Recognition of a Nocardioides DUF402 protein by a helical minibinder

A tryptophan on a strand, offering both a broad aromatic face and a hydrogen-bond partner, marked this site on the DUF402 domain-containing protein from Nocardioides. Nearby lay a second tryptophan and a helical surface rich in leucine and alanine, with acidic residues at one end.

Target sequence: MADPFAVGSPVRVREVLHGAEWASWDERVLADDGTLLVTVKPAGTAMHFPPHPVPHPWGHLEAWQGTTVLKQRRAGDWYSVWRFFDAAGRALSTYVNFETPVVRTADGVDVNDLQLDVVVELDGTWRWKDVQHLAPSLASGRITSEELLATLAAAAEVADLLERDDRWWAPWDEWSPQDGTL

Starting binder sequence: MTAMEKFKALFEKYKNQPDGAKLFLADLKKILETAEGEEEIQLVIVATAYFIEIIDNAREIYKKERAQQ

Predicted structure:
């Protein structure tokens, strides 16, 4: 396991698709114990989309728009947990983003999005998002059978956590982008 | 028994169990050990729909149990 990133430092997030960088941007480290990496992506974060055979859905953006995103990534998980905040720093919904397990690099992390999300509303109810994309993504080779099966296994784990109200990400619920501890 | 018939049987076996999705996936992986290429892709596509339905069924079971307690 690589050494933890220093609190306050940038971490380069790269989305890697079919062996090539699909997108990248910097996030700021809030905490890292080598197992749990907590970062923030503020509105205005520069976004980079190098040439790639597959168009990126955000490929028209030069910068992240509108929200600040708190992200929590645990080593080995096939998902990360994102909490969105509006411009006033008020909490919005939470996403569980299904993605390949984070791979630490010298200056950041590599991941690949796996097309499925769970949306957790402020009242704690939750729903699937983008299920309809899974079959076409597998058929086109955007994701592999192994990745889809791993996504489904992670989806079952997340559903169980949510139904049991066993949300490991909850200790960061009190954090806000206007917290002076950044 | 065809792969589709096997998947339907797995769905019926697990559709009403709280842990059904995890059990379904474990048995599905065993069936897929001999499938490759286009056959594997088609089987995984079909199984995904059953899997999501099993998770959603488990949610409804849990909600009913909470409401009765």
């Amino acid at each position: 396991m690589a050494d933890p990133f220093a609190v306050g430092s940038p971490v380069r997030v790269r989305e890697v698709l079919h062996g090539a960088e699909w997108a990248s941007w910097d996030e700021r480290v809030l905490a890292d114990d080598g197992t749990l990496l907590v970062t923030v992506k503020p509105a205005g974060t520069a976004m980079h989309f190098p040439p790639h055979p597959v168009p990126h859905p955000w490929g028209h953006l030069e910068a992240w728009q509108g929200t600040t995103v708190l992200k929590q990534r645990r080593a080995g998980d096939w998902y990360s947990v994102w909490r969105f905040f509006d411009a006033a720093g008020r909490a919005l919904s939470t996403y569980v983003n299904f993605e390949t397990p984070v791979v630490r690099t010298a200056d950041g992390v590599d991941v690949n999005d796996l097309q499925l999300d769970v949306v957790v509303e402020l009242d704690g109810t939750w729903r699937w998002k983008d299920v309809q994309h899974l079959a076409p993504s597998l058929a086109s080779g955007r994701i592999t059978s192994e990745e889809l099966l791993a996504t489904l296994a992670a989806a079952a784990e997340v559903a169980d956590l949510l139904e049991r109200d066993d949300r490991w990400w909850a200790p960061w619920d009190e954090w806000s982008p206007q917290d002076g501890t950044l | 028994m065809t792969a589709m018939e096997k998947f339907k049987a797995l769905f019926e076996k697990y559709k009403n169990q709280p842990d059904g999705a995890k059990l379904f996936l474990a048995d599905l992986k065993k069936i897929l050990e001999t499938a490759e290429g286009e056959e594997e892709i088609q089987l995984v596509i079909v199984a995904t729909a059953y899997f999501i339905e099993i998770i959603d069924n488990a949610r409804e079971i849990y909600k009913k149990e909470r409401a009765q307690q």

All structures and outcomes here were computed, and none was tested by experiment. Residues numbered up to 69 belong to the binder, and those above 100 to the target.

The binder's third helix ran along the site, from E40 beside S145, past I52 and D56 at W128, to R66 at E163. Its second helix supplied L25 and L32. Each round mutated the template, meaning the best design so far.

Round 1. For E40->Q + D56->V, the predicted binding verdict was strongly unfavorable. E40 had rested against S145 and D56 had hydrogen-bonded to W128, but the variant could not be placed reliably on the target. A valine side chain cannot form that bond, a plausible cause, although E40->Q may have contributed.

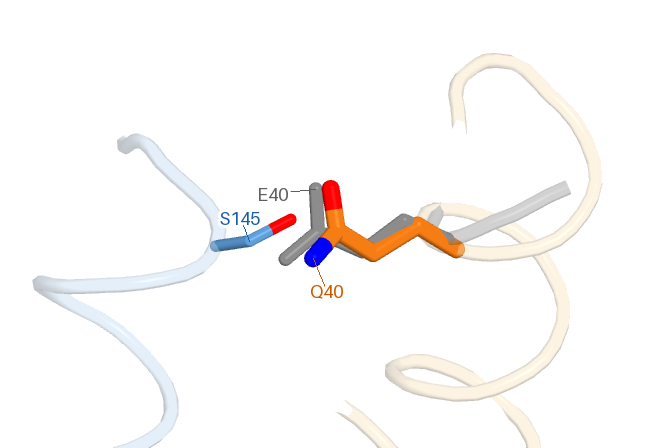
E40->Q near S145, overlaid on the template's pose, with the old side chain gray, the new one orange and target residues blue. The close-ups each come from a single predicted structure, whose polar contacts are dashed; the text counts only contacts that most of the models share.

Round 2. E40->D + F51->A + R59->F appeared highly detrimental to modelled binding, and no dependable complex emerged. F51 had covered L152, while R59 had bonded to the W126 backbone and formed a salt bridge with E163. Alanine offered less nonpolar surface, phenylalanine lacked arginine's polar groups, and aspartate had less reach toward S145. Their costs could not be separated.

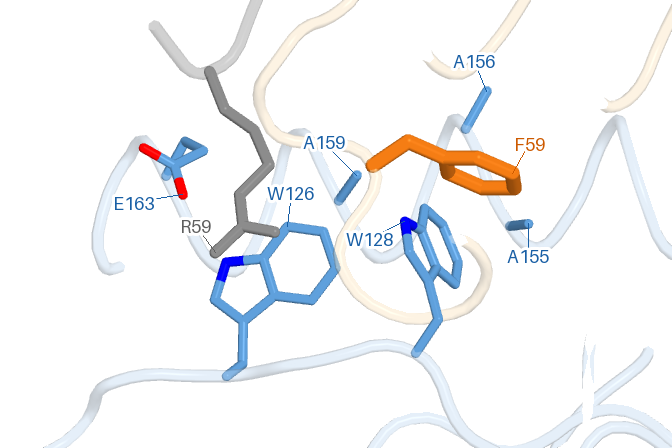
R59->F overlaid on the template's pose, near W126, W128 and E163.

Round 3. With I52->A + D56->E, much predicted affinity was lost. Both original residues had engaged W128, one through nonpolar contact and the other through a hydrogen bond. The variant's placement was uncertain, perhaps because shrinking one side chain and lengthening the other spoiled the fit around this tryptophan.

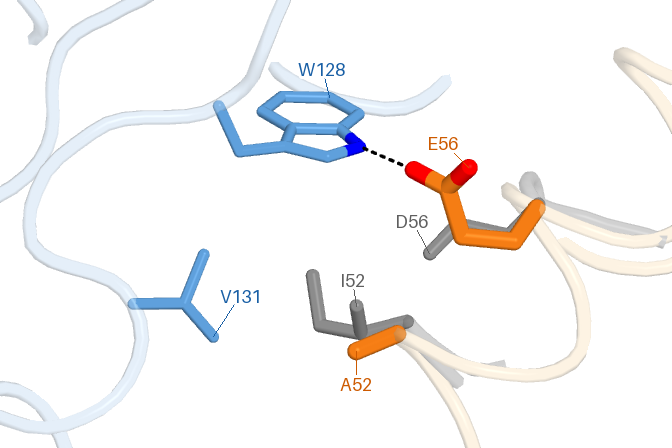
I52->A + D56->E beside W128 and V131.

Round 4. Against the template, T34->S + D56->E was computed to bind far more weakly, again without a trustworthy pose. T34 lay in a loop with no lasting target contact, so suspicion fell on position 56. Glutamate kept the charge, but its extra methylene may have misaligned the bond to W128.

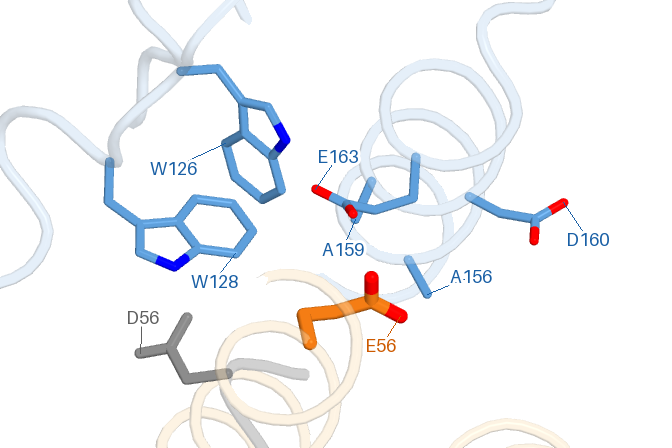
D56->E overlaid on the template's pose, near W126, W128 and D160.

Round 5. The predicted verdict on K8->E + R59->K was favorable, and this variant became the template. K59 retained the bond to the W126 backbone and the contacts with W126 and E163, but not the salt bridge. Position 8, in the first helix, had no steady target contact before or after. These contacts did not explain the gain.

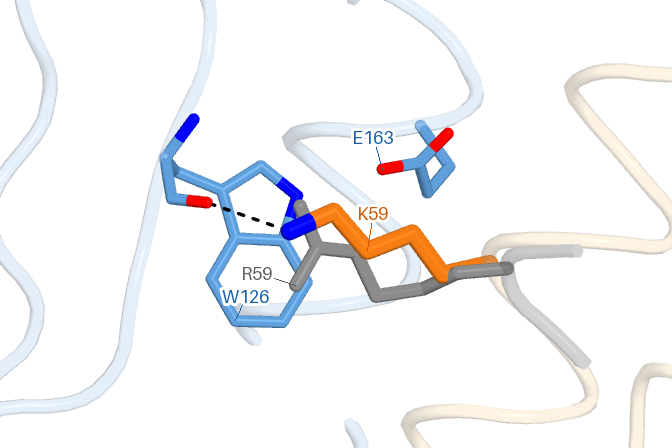
R59->K beside W126 and E163.

Round 6. L25->F + V44->W appeared severely damaging to predicted binding. L25 had met A153, and V44 had nestled against L138 and L148. The variant found no convincing placement, suggesting that at least one aromatic ring was too bulky for these close nonpolar contacts.

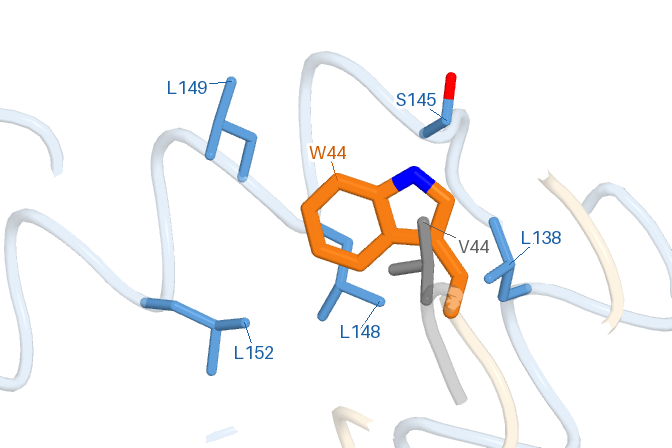
V44->W among L138, L148, L149 and L152.

Round 7. As a result of A21->I + V44->M + I52->Y, modelled affinity fell sharply. I21 pressed against A156, which alanine had only grazed. M44 added L149 to its neighbors, and Y52 reached V131 as well as W128. Other contacts shifted, however, and L32 left L149, T48 left L152 and I55 left W128. The larger side chains may have made their contacts at the expense of the overall fit.

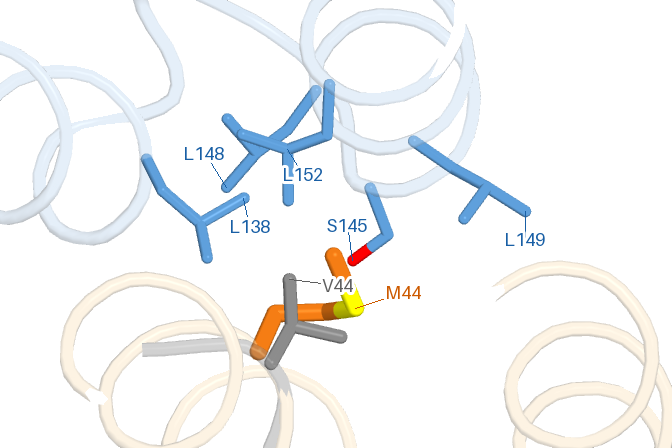
V44->M among L138, L148, L149 and L152.

Round 8. Compared with the template, K29->F + E40->L + Y62->H was predicted to be far weaker. F29 gained a contact with L149, and L40 stayed against S145. H62 still touched E163 but lacked the tyrosine's hydrogen bond to D160 and its contact with R164, while I55 withdrew from A155 and A156. Histidine's shorter reach was one possible cause.

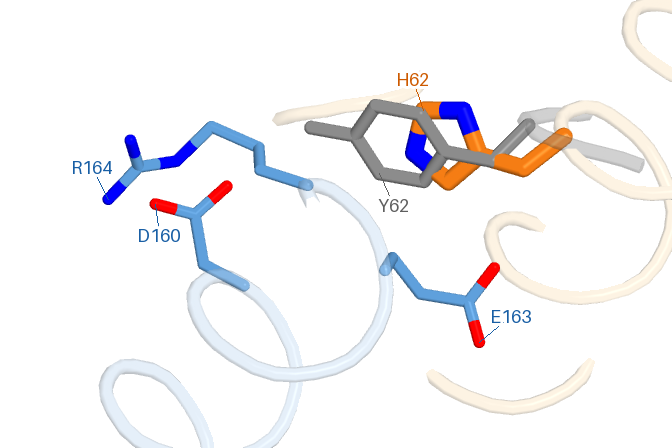
Y62->H beside D160, E163 and R164.

Round 9. For L25->H + D56->K, the computed verdict was heavily unfavorable, and the binding geometry was unresolved. Histidine brought a polar ring where leucine had faced the methyl group of A153. Lysine replaced the hydrogen-bond acceptor beside W128 with a long, positively charged donor. Either mismatch could have been responsible.

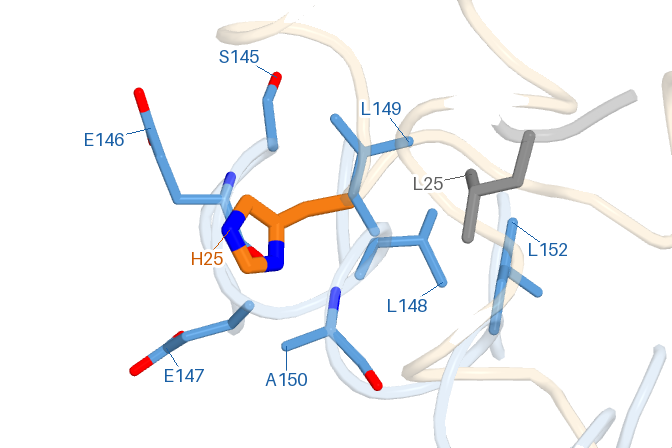
L25->H overlaid on the template's pose, near L148, L149 and L152.

Round 10. I45->W + D56->N + K59->R appeared very harmful to modelled binding. W45 kept A135 and added P136, N56 still bonded to W128, and R59 regained the E163 salt bridge. Some contacts formed elsewhere, but T48 parted from L152. The contacts gave no clear reason for so large a decline, though tryptophan's bulk or the missing charge at 56 may have mattered.

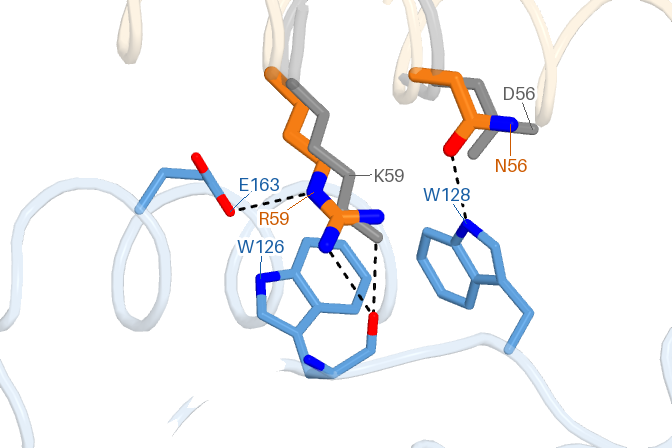
D56->N + K59->R beside W126, W128 and E163.

Round 11. Following L32->H + I45->K, a great deal of expected affinity was lost. H32 kept L149 and gained a hydrogen bond to S145, and K45 touched L138 as well as A135. Farther along, Y62 lost its bond to D160 and R66 its bond to the E163 backbone. Polar groups shed water reluctantly, which probably made these largely nonpolar surroundings costly.

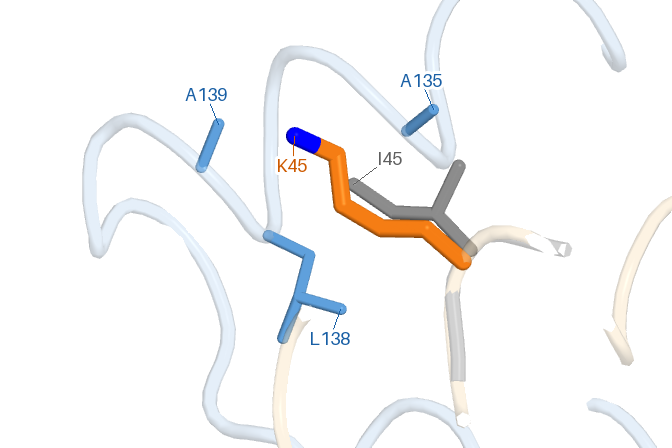
I45->K beside A135, L138 and A139.

Round 12. Relative to the template, I41->M + T48->I + K59->M was much weaker in prediction and yielded no reliable arrangement. I41 had touched L138, T48 had touched L152, and K59 had lain against W126 and E163. All the replacements were nonpolar, so hydrophobic character alone seemed insufficient, but no single mutation could be blamed.

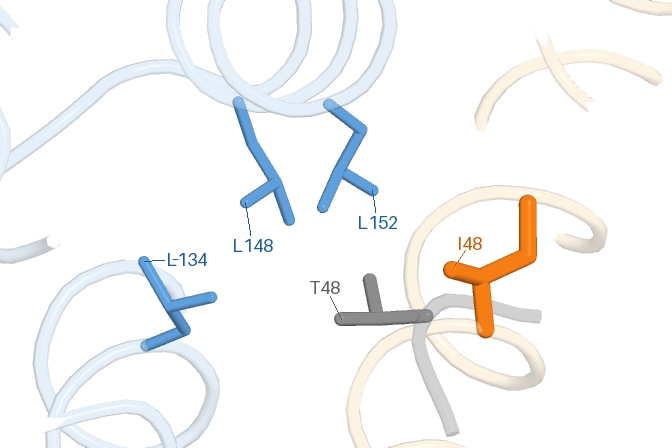
T48->I among L134, L148 and L152.

Round 13. The modelled verdict on F7->L + P18->I + K59->R was favorable, and all three mutations entered the template. R59 recovered the E163 salt bridge, while T48 gained L134 and F51 gained A156. Positions 7 and 18 made no sustained target contact in either form. Since the reverse exchange at 59 had also accompanied a gain, the remote mutations may have helped by adjusting the binder's fold.

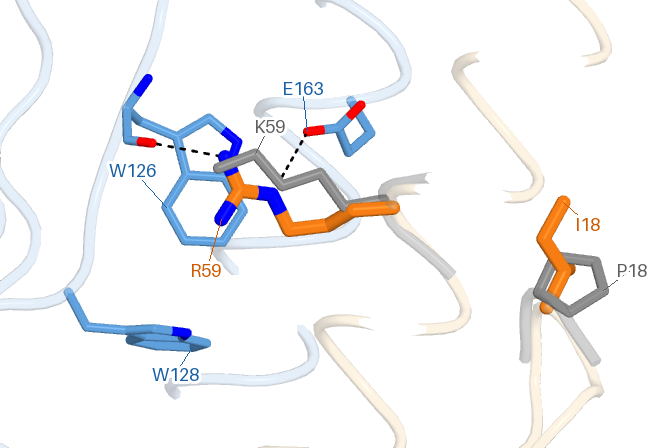
P18->I + K59->R, shown with W126, W128 and E163.

Round 14. E40->W + R66->N appeared strongly detrimental to computed binding. W40 lay against L138 and S145, where glutamate had merely brushed S145, but I41 lost L138 and T48 lost L134. N66 gave up both the salt bridge and the backbone hydrogen bond that arginine had made with E163. Crowding at one end of the helix, release at the other, or both could have explained the result.

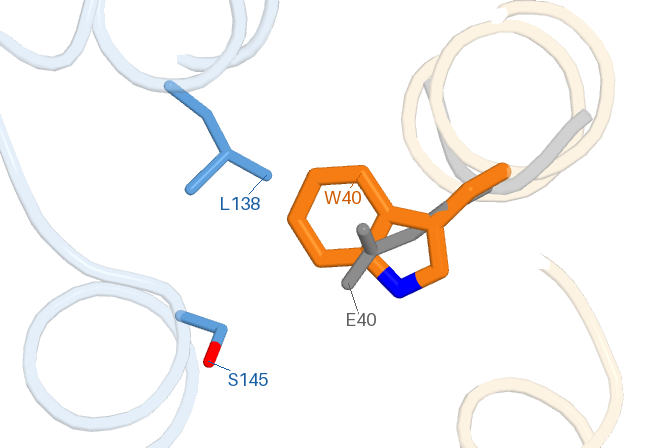
E40->W beside L138 and S145, with the template overlaid on the new pose.

Round 15. With F51->V + R59->V, predicted affinity was gained, and both mutations were kept. V51 retained L152 but released A156. V59 still touched W126 and E163 without arginine's polar bonds. Although L32 left L149, V44 reached it, and L25 and I52 both reached L152. The smaller side chains may together have let the helices settle more snugly.

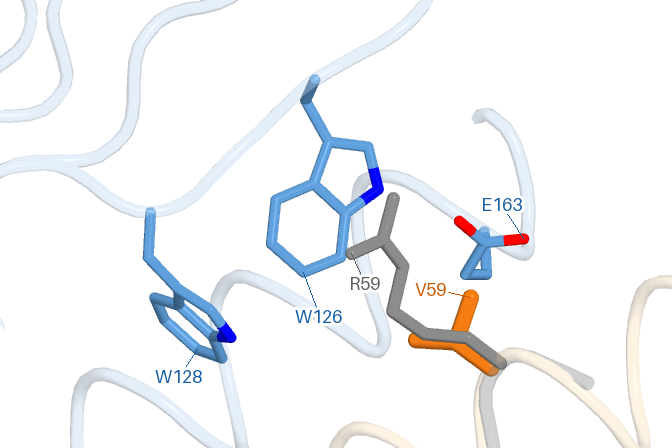
R59->V beside W126, W128 and E163.

The round 15 variant was the best overall and was predicted to bind far better than the start, from which it differed by F7->L + K8->E + P18->I + F51->V + R59->V.

Final binder sequence: MTAMEKLEALFEKYKNQIDGAKLFLADLKKILETAEGEEEIQLVIVATAYVIEIIDNAVEIYKKERAQQ

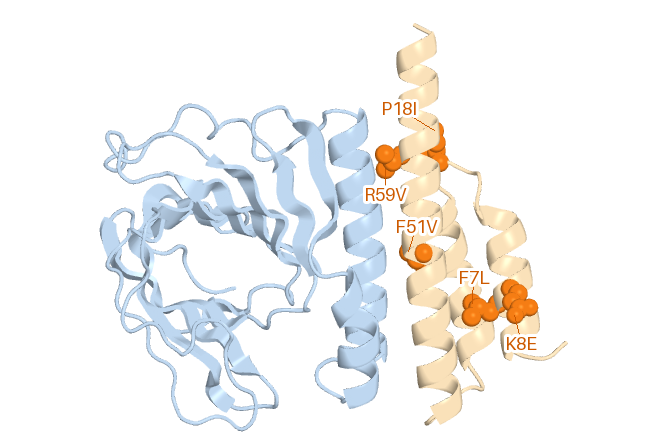
The final complex, with the target pale blue, the binder pale orange and side chains that differ from the start as orange spheres.

The predictions favored a binder that met the target's helices with modestly sized, mostly aliphatic side chains. I41, V44 and I45 covered the patch formed by A135, L138, L148 and L149, while L25, T48 and V51 gathered around L152. At W128 they favored I52 and I55 for nonpolar contact and a short aspartate at 56 for hydrogen bonding. At the acidic end, they favored the long reach of Y62 toward D160 and of R66 toward E163. Position 59 needed no charge, since valine served in the best design.

The variants that fared badly replaced D56, E40, Y62 or R66, enlarged V44 or I45, or put polar groups at 25, 32 or 45. Because mutations always came in groups, each of these cautions remained an inference. Added contacts alone did not ensure better predicted binding, particularly when existing ones were displaced.